Student: I want to design an antibody against a phosphopantetheine-binding protein from Pseudomonadota. What chemical problem does its surface pose?

Tutor: A mixed one. The site is built from helices and a glycine-rich loop. Leucines and a methionine form a greasy patch, which asks for close-fitting nonpolar contact. Acidic and basic side chains stand around it, so a charge on the binder can attract or repel depending on where it lands. The loop's glycines have no side chains, so the binder has to recognise backbone there.

Student: Here are the sequences, each chain numbered straight through from its first residue. The target is MTHDEVELSPLVAEIKNLLKENDVRLSDNFIELGGNSLLAMAIVEKLQRCNGIKIDLAQLLSKQIGEVKLSFFKQLDAE
The starting antibody, heavy chain then light chain, is VH: EVQLQESGPSLVKPSQTLSLTCSVTGDSSNIEVWSWIRKFPGNKLEYMGYILYSGTAGYHPSLKSRISITRDTSKNQHYLQLSSVTTEDTATYYCANLPPEYWGEGTLVTVSA VL: DIVLTQSPATLSVTPGDSVSLSCRASQSVLKNLHWYQQKSHESPRLLIKYASTLESGIPSRFSGSGSGTDFTLSINSVETEDFGMYFCQQDLTIPLTFGGGTKLEIK

A model of the two together, with the target as the first chain:
């Protein structure tokens, strides 16, 4: 994954927006960047609403940002 | 760019329900969490609770039995209701985003017989 | 609940002095600690976010440091407009909590 692809991903973009942080890396943890469970819930809801993307709240709170799995609604229905 | 304004009664009698409105103007498209905060006489601040864009709300444990935070996205408004008030609920009430970067002007609510 | 203890409760200074205000958390809040200023008859104003990041539009004489449980707000060369209340606030753990405040007043 290139730096440009990381910078444009909806998850990374929203983390930058909510935390007002320009330096967000795939190896970072959302909580260690200054996130919290409340902002994580807001990210999950916004990505679903605006991008049709589902992410797992527990993964966002515990994993490196690059390890958080993203899936689409249509993909979730097939599962 | 975002402006918040609280409105509602400035005087409420004990045992009544305090009802306040937060009106949001300007570009709030990047704001996903809205907060209610109050400042007591003596300069103590208390975070009362929040509401997400989805309508999911959460409350300070000490207020959980008496508080309700709701929203109307079509009016770009958020609402605070605090039931069974006492004189100890006298405070200046603020709405804000989260983290609280944008604050309303605040509205003093006095609870008095 | 995470208790934030601010000290001193009141700090009397002459314009031009440099000062430091303390905020101590009862347990680690990592870097999720923010500083606010509130002048008489005004709403709180965010000064420092995430322990050390200066909010846009805030004068560079303000700075923040610390992590975990011990945090400091510093004002280099206090100006007359700086007098008022200063609060720290944590948002790592719900319920979100504020410190009791430090009053910065003119000597």
């Amino acid at each position: 994954m290139t730096h440009d692809e990381v910078e444009l991903s909806p998850l990374v973009a929203e983390i930058k927006n909510l935390l007002k942080e320009n330096d967000v890396r795939l190896s970072d943890n959302f909580i260690e960047l200054g996130g919290n469970s409340l902002l994580a819930m807001a990210i999950v809801e916004k990505l679903q609403r605006c991008n049709g993307i589902k992410i797992d709240l527990a993964q966002l709170l515990s994993k490196q940002i690059g390890e958080v799995k993203l899936s689409f609604f249509k993909q979730l229905d097939a599962e | 760019e975002v402006q918040l304004q609280e409105s509602g009664p400035s005087l409420v009698k004990p045992s009544q329900t305090l009802s306040l409105t937060c009106s949001v103007t300007g570009d709030s498209s990047n704001i996903e969490v809205w907060s209610w905060i109050r400042k007591f006489p003596g300069n103590k601040l208390e975070y009362m609770g929040y509401i997400l864009y989805s309508g999911t709300a959460g409350y300070h444990p000490s207020l959980k039995s008496r508080i309700s935070i709701t929203r109307d996205t079509s009016k770009n408004q958020h609402y605070l209701q605090l039931s069974s008030v006492t004189t100890e609920d006298t405070a200046t009430y603020y709405c804000a985003n989260l983290p609280p970067e944008y604050w309303g002007e605040g509205t003093l609510v006095t609870v008095s017989a | 609940d995470i208790v934030l203890t601010q000290s001193p409760a009141t700090l009397s200074v002459t314009p031009g002095d440099s000062v430091s205000l303390s905020c101590r958390a009862s347990q680690s809040v990592l870097k999720n600690l923010h500083w606010y200023q509130q002048k008489s008859h005004e709403s709180p104003r965010l000064l420092i976010k995430y322990a050390s990041t200066l909010e846009s539009g805030i004068p560079s004489r303000f700075s923040g440091s610390g992590s975990g449980t011990d945090f400091t707000l510093s004002i280099n060369s206090v100006e007359t407009e700086d007098f008022g209340m200063y609060f720290c606030q944590q948002d790592l753990t719900i319920p979100l909590t504020f410190g009791g405040g430090t009053k910065l007043e003119i000597k």

Tutor: Bear in mind that every structure and every binding outcome we discuss comes from computation, not from the bench. The starting antibody is our first template, and each mutant is compared with the template of the moment.

Student: Let's begin in CDR-H1. Could heavy V33→M weaken the predicted interaction with the target?

Tutor: Yes, it likely weakens it, and by a large margin, so the template stays. V33 packs against target L38 in the template. With M33 the model finds no placement it trusts, so there are no new contacts to read. Methionine is longer than valine, and perhaps the extra length doesn't fit here.

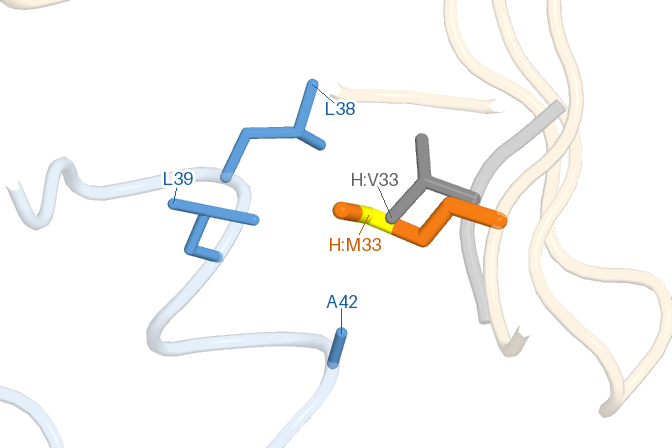
Heavy V33→M in close-up, with the old side chain gray, the new one orange, and target residues L38, L39 and A42 blue. Each close-up shows one of several predicted models, with close polar atoms joined by dashes; some don't hold up in repeat predictions, and the text doesn't count them.

Student: What's the predicted verdict on heavy S54→P, in CDR-H2?

Tutor: Strongly detrimental, so the template is unchanged. S54 hydrogen-bonds to target E45, and the P54 mutant has no reliable modelled pose. Proline's side chain has no polar group to offer that glutamate, which may be part of the cost.

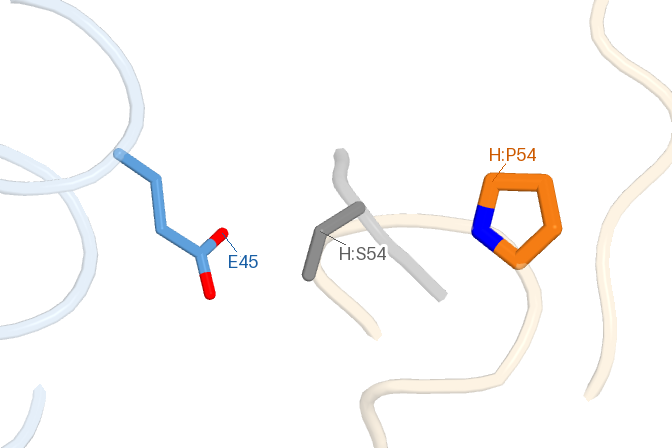
Heavy S54→P laid onto the earlier design's pose, with target residue E45.

Student: The next mutant has two substitutions, heavy N30→Q in CDR-H1 and heavy Y50→G in CDR-H2. Does it gain or lose affinity compared with the template?

Tutor: It is predicted to lose a great deal of affinity, and the template stays. N30 packs on target N17, and Y50 packs on target L38. The model can't place the double mutant with confidence. Glycine has no side chain to cover L38, which is a plausible loss, but the two substitutions come together and neither can be blamed alone.

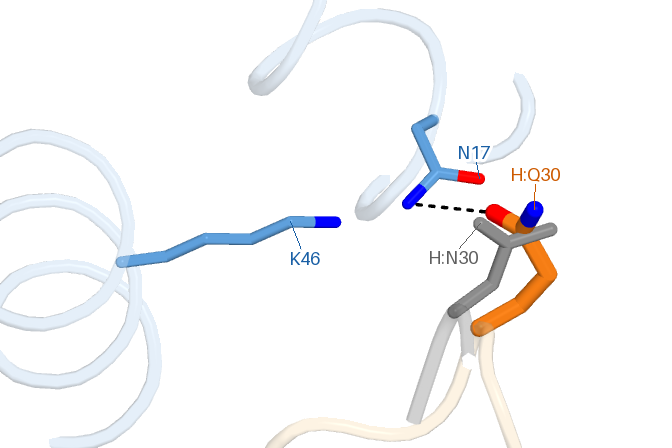
Heavy N30→Q in close-up, with target residues N17 and K46.

Student: Over to the light chain. How does predicted binding shift, if at all, with N32→D in CDR-L1?

Tutor: It doesn't shift noticeably, and the template is kept. The side chain of light N32 hydrogen-bonds to the backbone of target G34 and G35 and also packs on G34. D32 keeps the packing but loses the hydrogen bonds in the model. The two side chains are nearly the same size, which fits the surviving packing. The contacts don't show why losing the hydrogen bonds costs so little.

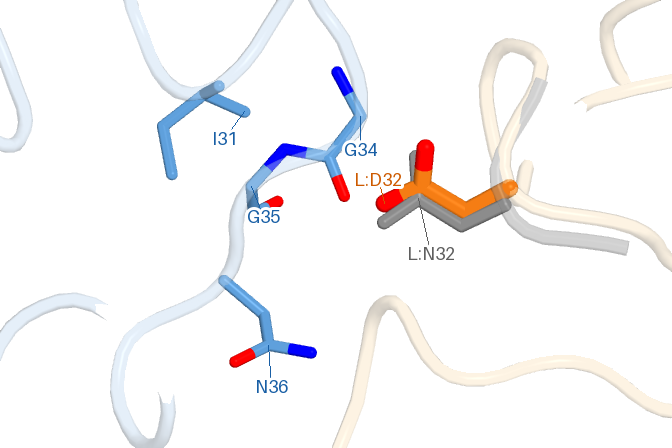
Light N32→D in close-up, with target residues I31, G34, G35 and N36.

Student: What is the net effect on predicted binding when the template takes heavy Y53→L and heavy S54→D together, both in CDR-H2?

Tutor: A large net loss, by prediction, so neither is carried forward. Y53 lies against target R49, and S54 hydrogen-bonds to target E45. No dependable pose emerges for the mutant. D54 would bring a negative charge towards the negative E45, so repulsion is a reasonable suspicion, though L53 changes at the same time.

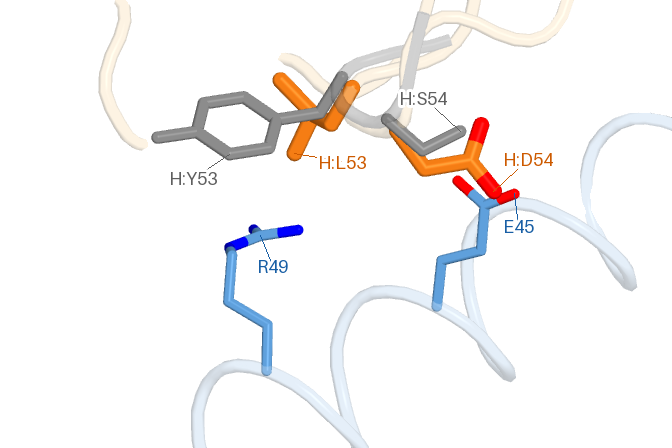
Heavy Y53→L and S54→D laid onto the earlier design's pose, with target residues E45 and R49.

Student: Then take position 53 alone. Could heavy Y53→S weaken the predicted interaction?

Tutor: Yes, it likely weakens it severely, and the template stays. Y53 packs on target R49, while S53 leaves the model without a trustworthy pose. Serine is much smaller, so it probably can't cover the arginine as tyrosine does.

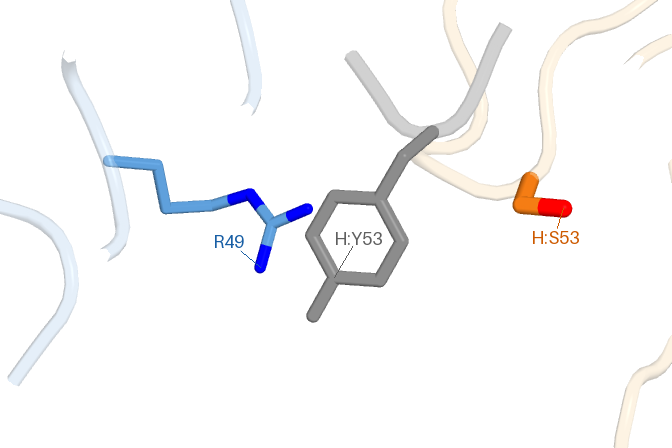
Heavy Y53→S in close-up, with target residue R49.

Student: And the verdict on heavy N30→T in CDR-H1 combined with heavy E101→D in CDR-H3?

Tutor: Neutral, as far as the prediction can tell, so the template doesn't change. N30 packs on target N17, whereas T30 meets N17 through a backbone hydrogen bond. E101 forms a salt bridge with target K20, and D101 has no lasting contact. Aspartate has the same charge but is shorter, so it may fall short of the lysine. Either that salt bridge matters little or T30 makes up for it; the pair can't tell us which.

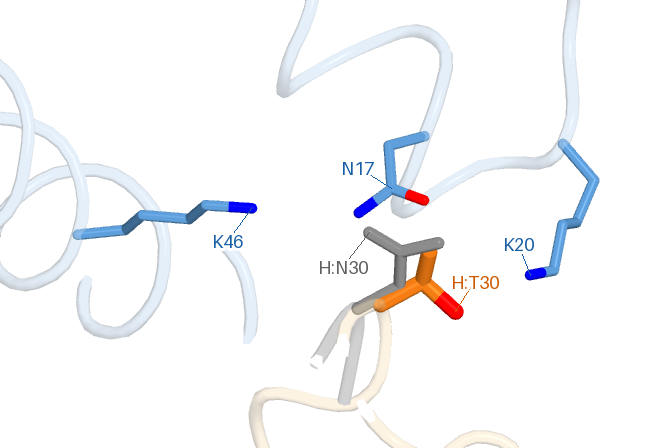
Heavy N30→T in close-up, with target residues N17, K20 and K46.

Student: Back to CDR-H2. Does the heavy Y50→L mutant gain or lose affinity compared with the template?

Tutor: It loses affinity, heavily, in the prediction, and the template stands. Y50 packs on target L38, but L50 gives no pose the model is sure of. The contacts don't explain this, since leucine against leucine looks sensible on paper. Matching grease with grease is evidently not enough at this position.

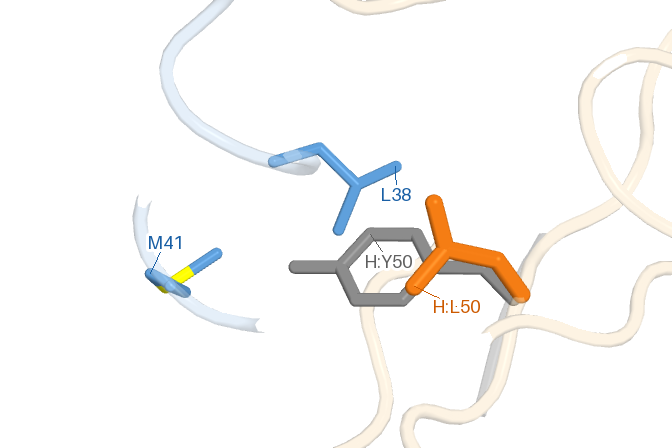
Heavy Y50→L laid onto the earlier design's pose, with target residues L38 and M41.

Student: How does predicted binding move, if it moves, with heavy S29→I in CDR-H1 plus heavy S54→E in CDR-H2?

Tutor: It shifts sharply downward, and the template remains. S29 only grazes target K46, while S54 hydrogen-bonds to target E45. The mutant has no confident modelled placement. E54 would set one negative charge against another, a likely problem, but I29 arrives with it, so the blame can't be divided.

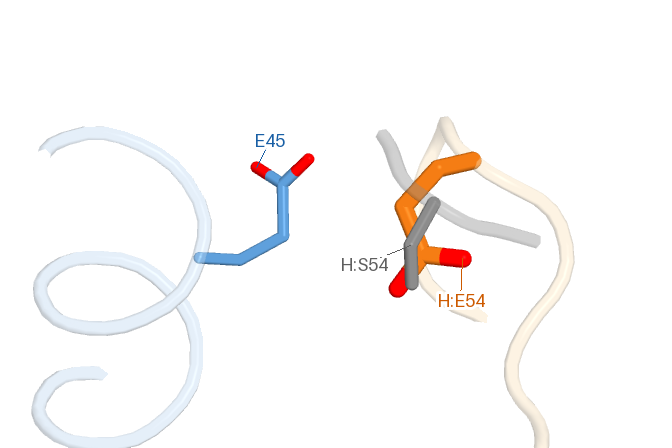
Heavy S54→E in close-up, with target residue E45.

Student: What is the net effect on predicted binding of heavy E32→V in CDR-H1?

Tutor: A large net loss is expected, so E32 stays in the template. That glutamate packs on target K46 and forms salt bridges with both K46 and R49. V32 yields no reliable pose. Valine carries no charge, so it can't pair with those two basic residues, and that is the likeliest reason.

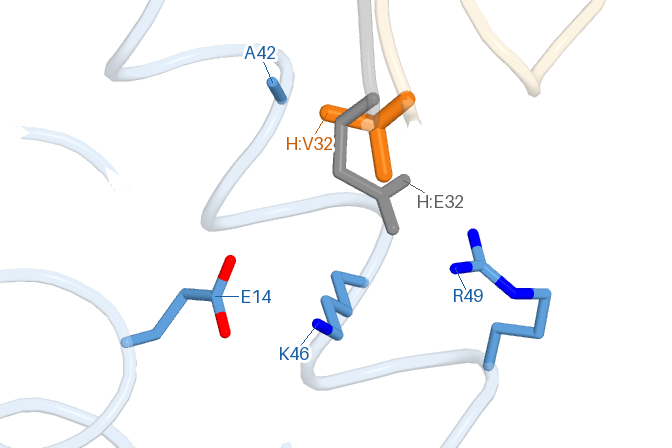
Heavy E32→V laid onto the earlier design's pose, with target residues E14, A42, K46 and R49.

Student: Could a different substitution at position 50, heavy Y50→N, weaken the predicted interaction?

Tutor: Unlikely; it should strengthen it, and N50 goes into the new template. Like Y50, N50 packs on target L38. Two neighbours also gain contacts: heavy P99 packs on target L39, and light I94 on L38. The smaller side chain may leave them room. Size can't be the whole story, though, because leucine is also smaller than tyrosine and L50 does badly.

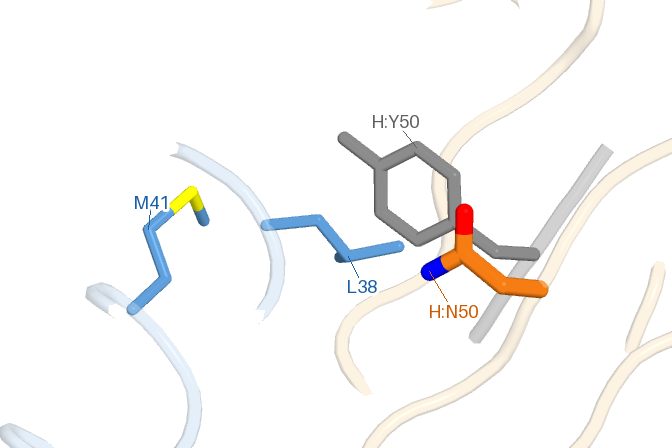
Heavy Y50→N in close-up, with target residues L38 and M41.

Student: With N50 in place, what's the predicted verdict on light N32→H in CDR-L1?

Tutor: Beneficial, by a large margin, so H32 joins N50 in the template. The side chain of N32 hydrogen-bonds to the backbone of target G34 and G35 and packs on G34. H32 hydrogen-bonds to the backbone of I31 and G35, and packs on both I31 and G34. Histidine's ring is larger than asparagine's side chain yet still polar, which probably lets it do both jobs.

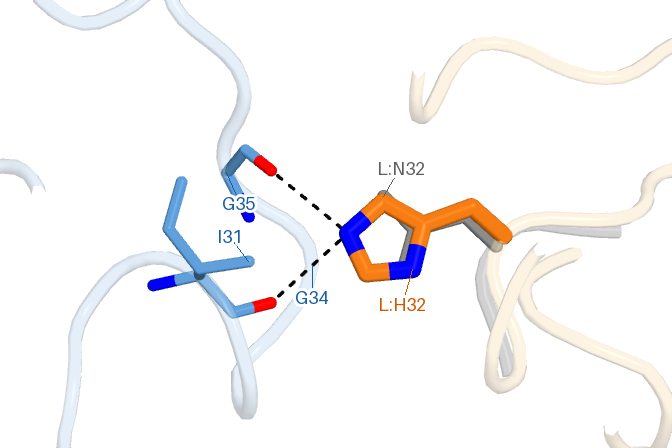
Light N32→H in close-up, with target residues I31, G34 and G35.

Student: Now heavy Y53→D in CDR-H2 together with light H32→Q in CDR-L1. Does this mutant gain or lose affinity against the updated template?

Tutor: It loses affinity, with a large predicted drop, and the template keeps Y53 and H32. Y53 packs on target R49, and H32 makes the I31, G34 and G35 contacts we have just met. The mutant has no pose to rely on. Glutamine is polar but has no ring, and aspartate is much smaller than tyrosine. Either change could hurt, and this mutant doesn't separate them.

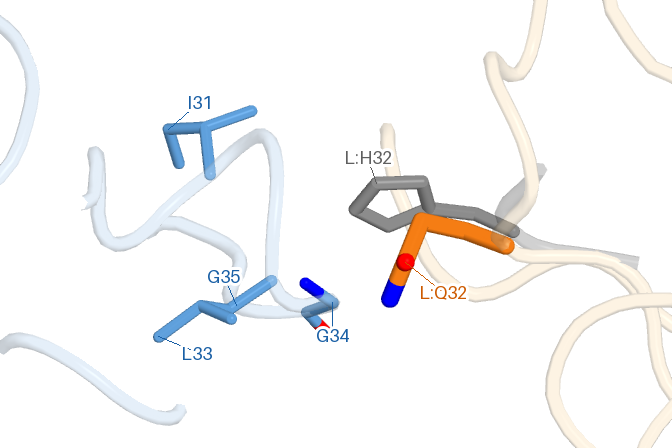
Light H32→Q laid onto the earlier design's pose, with target residues I31, L33, G34 and G35.

Student: How does predicted binding shift, if at all, with heavy N30→R and heavy E32→P, both in CDR-H1?

Tutor: It shifts downward, plainly though not drastically, so the template stays. N30 packs on target N17 and bonds to it through its backbone; R30 still packs there and hydrogen-bonds through its side chain. E32 packs on target L18 and K46 and pairs with K46 and R49, despite sitting near the like-charged E14. P32 packs on L18 and A42 but can form no salt bridge. That lost pairing is a likely cause, though R30 may contribute.

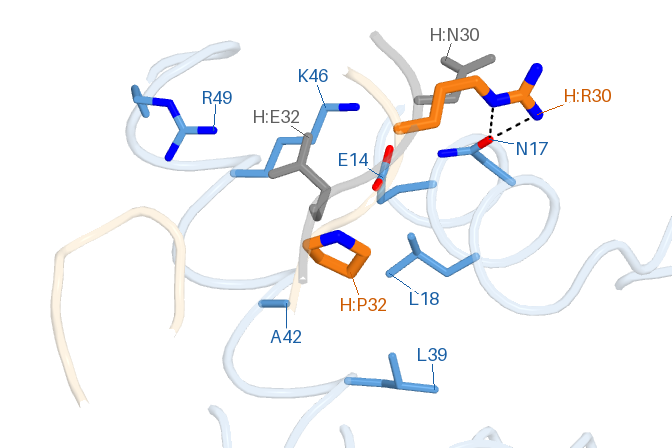
Heavy N30→R and E32→P in close-up, with target residues E14, N17, L18, L39, A42, K46 and R49.

Student: What is the net predicted effect of heavy Y53→M in CDR-H2?

Tutor: No clear net effect, so Y53 remains in the template. Y53 packs on target R49, and so does M53. Methionine isn't aromatic, but it is long enough to cover the arginine, which may be what counts.

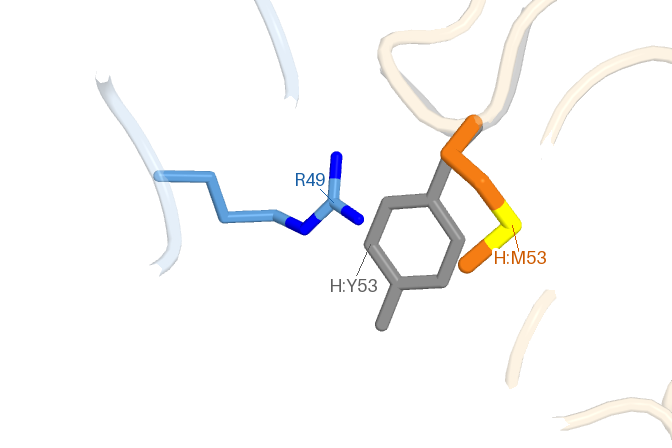
Heavy Y53→M in close-up, with target residue R49.

Student: Could light H32→W, in CDR-L1, weaken the predicted interaction?

Tutor: Yes, it likely weakens it badly, and H32 stays in the template. H32 bonds to the backbone of target I31 and G35 while packing on I31 and G34. For W32 the model offers no convincing pose. Tryptophan is aromatic too, but considerably bulkier, so it may be too large for this spot.

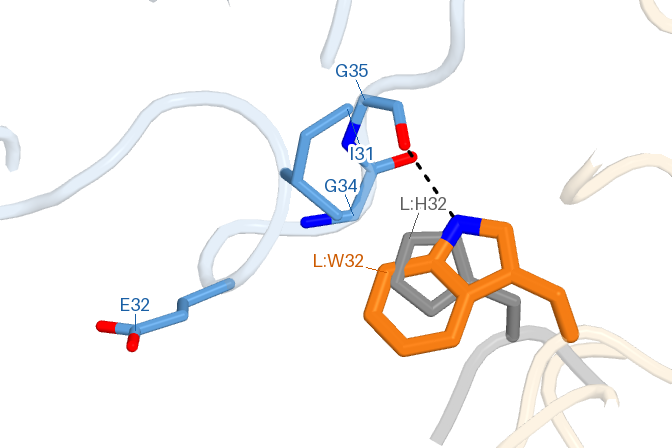
Light H32→W in close-up, with target residues I31, E32, G34 and G35.

Student: And the predicted verdict on heavy L98→V in CDR-H3 with light L96→F in CDR-L3?

Tutor: Beneficial, and both substitutions enter the template. L98 only brushes target L38 and L39, and V98 does the same. Light L96 has no steady contact, whereas F96 packs on L38; light I94 gives up its own packing there. Phenylalanine's larger nonpolar ring suits a leucine, so F96 is the likelier source of the gain, but the pair isn't tested apart.

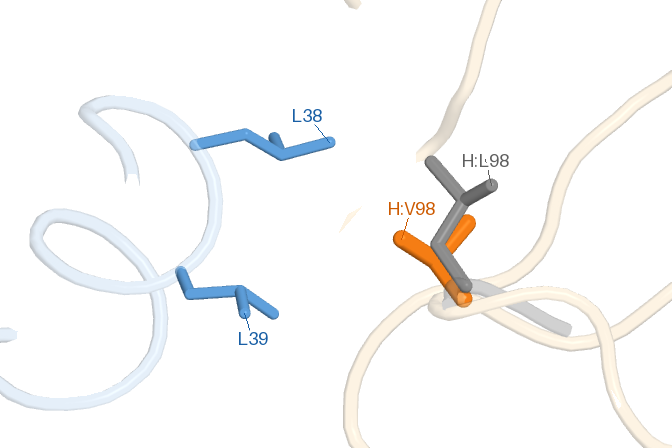
Heavy L98→V in close-up, with target residues L38 and L39.

Student: So which design finishes best?

Tutor: This last one, which carries heavy Y50→N and L98→V with light N32→H and L96→F. It is predicted to bind far better than the starting antibody, with a confident modelled interface, though whether it really binds is unknown. Its sequence is VH: EVQLQESGPSLVKPSQTLSLTCSVTGDSSNIEVWSWIRKFPGNKLEYMGNILYSGTAGYHPSLKSRISITRDTSKNQHYLQLSSVTTEDTATYYCANVPPEYWGEGTLVTVSA VL: DIVLTQSPATLSVTPGDSVSLSCRASQSVLKHLHWYQQKSHESPRLLIKYASTLESGIPSRFSGSGSGTDFTLSINSVETEDFGMYFCQQDLTIPFTFGGGTKLEIK

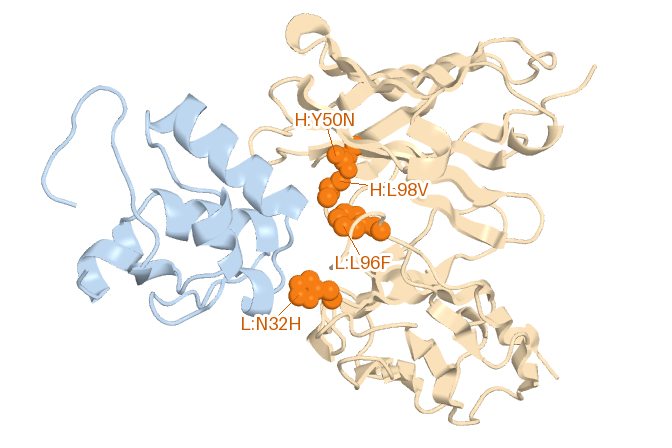
The whole final complex, with the target pale blue, the binder pale orange, and the side chains that differ from the start shown as orange spheres.

Student: What, then, does this target want from a binder?

Tutor: The predictions favor an acid at heavy 32, facing target K46 and R49: valine there fails alone, and proline does worse in company with R30. Heavy 54 favors a small polar serine beside target E45. Proline fails alone, and both acids fail in pairs, so added negative charge is best avoided. Heavy 53 needs reach across target R49; tyrosine and methionine manage it, while serine doesn't.

Around target L38, fit matters more than greasiness. Heavy 33 favors compact valine over methionine, and heavy 50 favors asparagine over tyrosine or leucine. An aromatic ring at light 96 looks helpful, with the doubt that V98 came along with it.

At the glycine loop, light 32 favors histidine, a polar ring of moderate size. Tryptophan fails there, and glutamine fails alongside D53. Heavy 30 appears more forgiving, since threonine is tolerated together with D101, and that same pair hints that the salt bridge to target K20 is dispensable. Light Y50, which packs on target G34, and light D91, whose backbone bonds to target N36, are never varied, so their contacts are worth keeping but their importance is untested.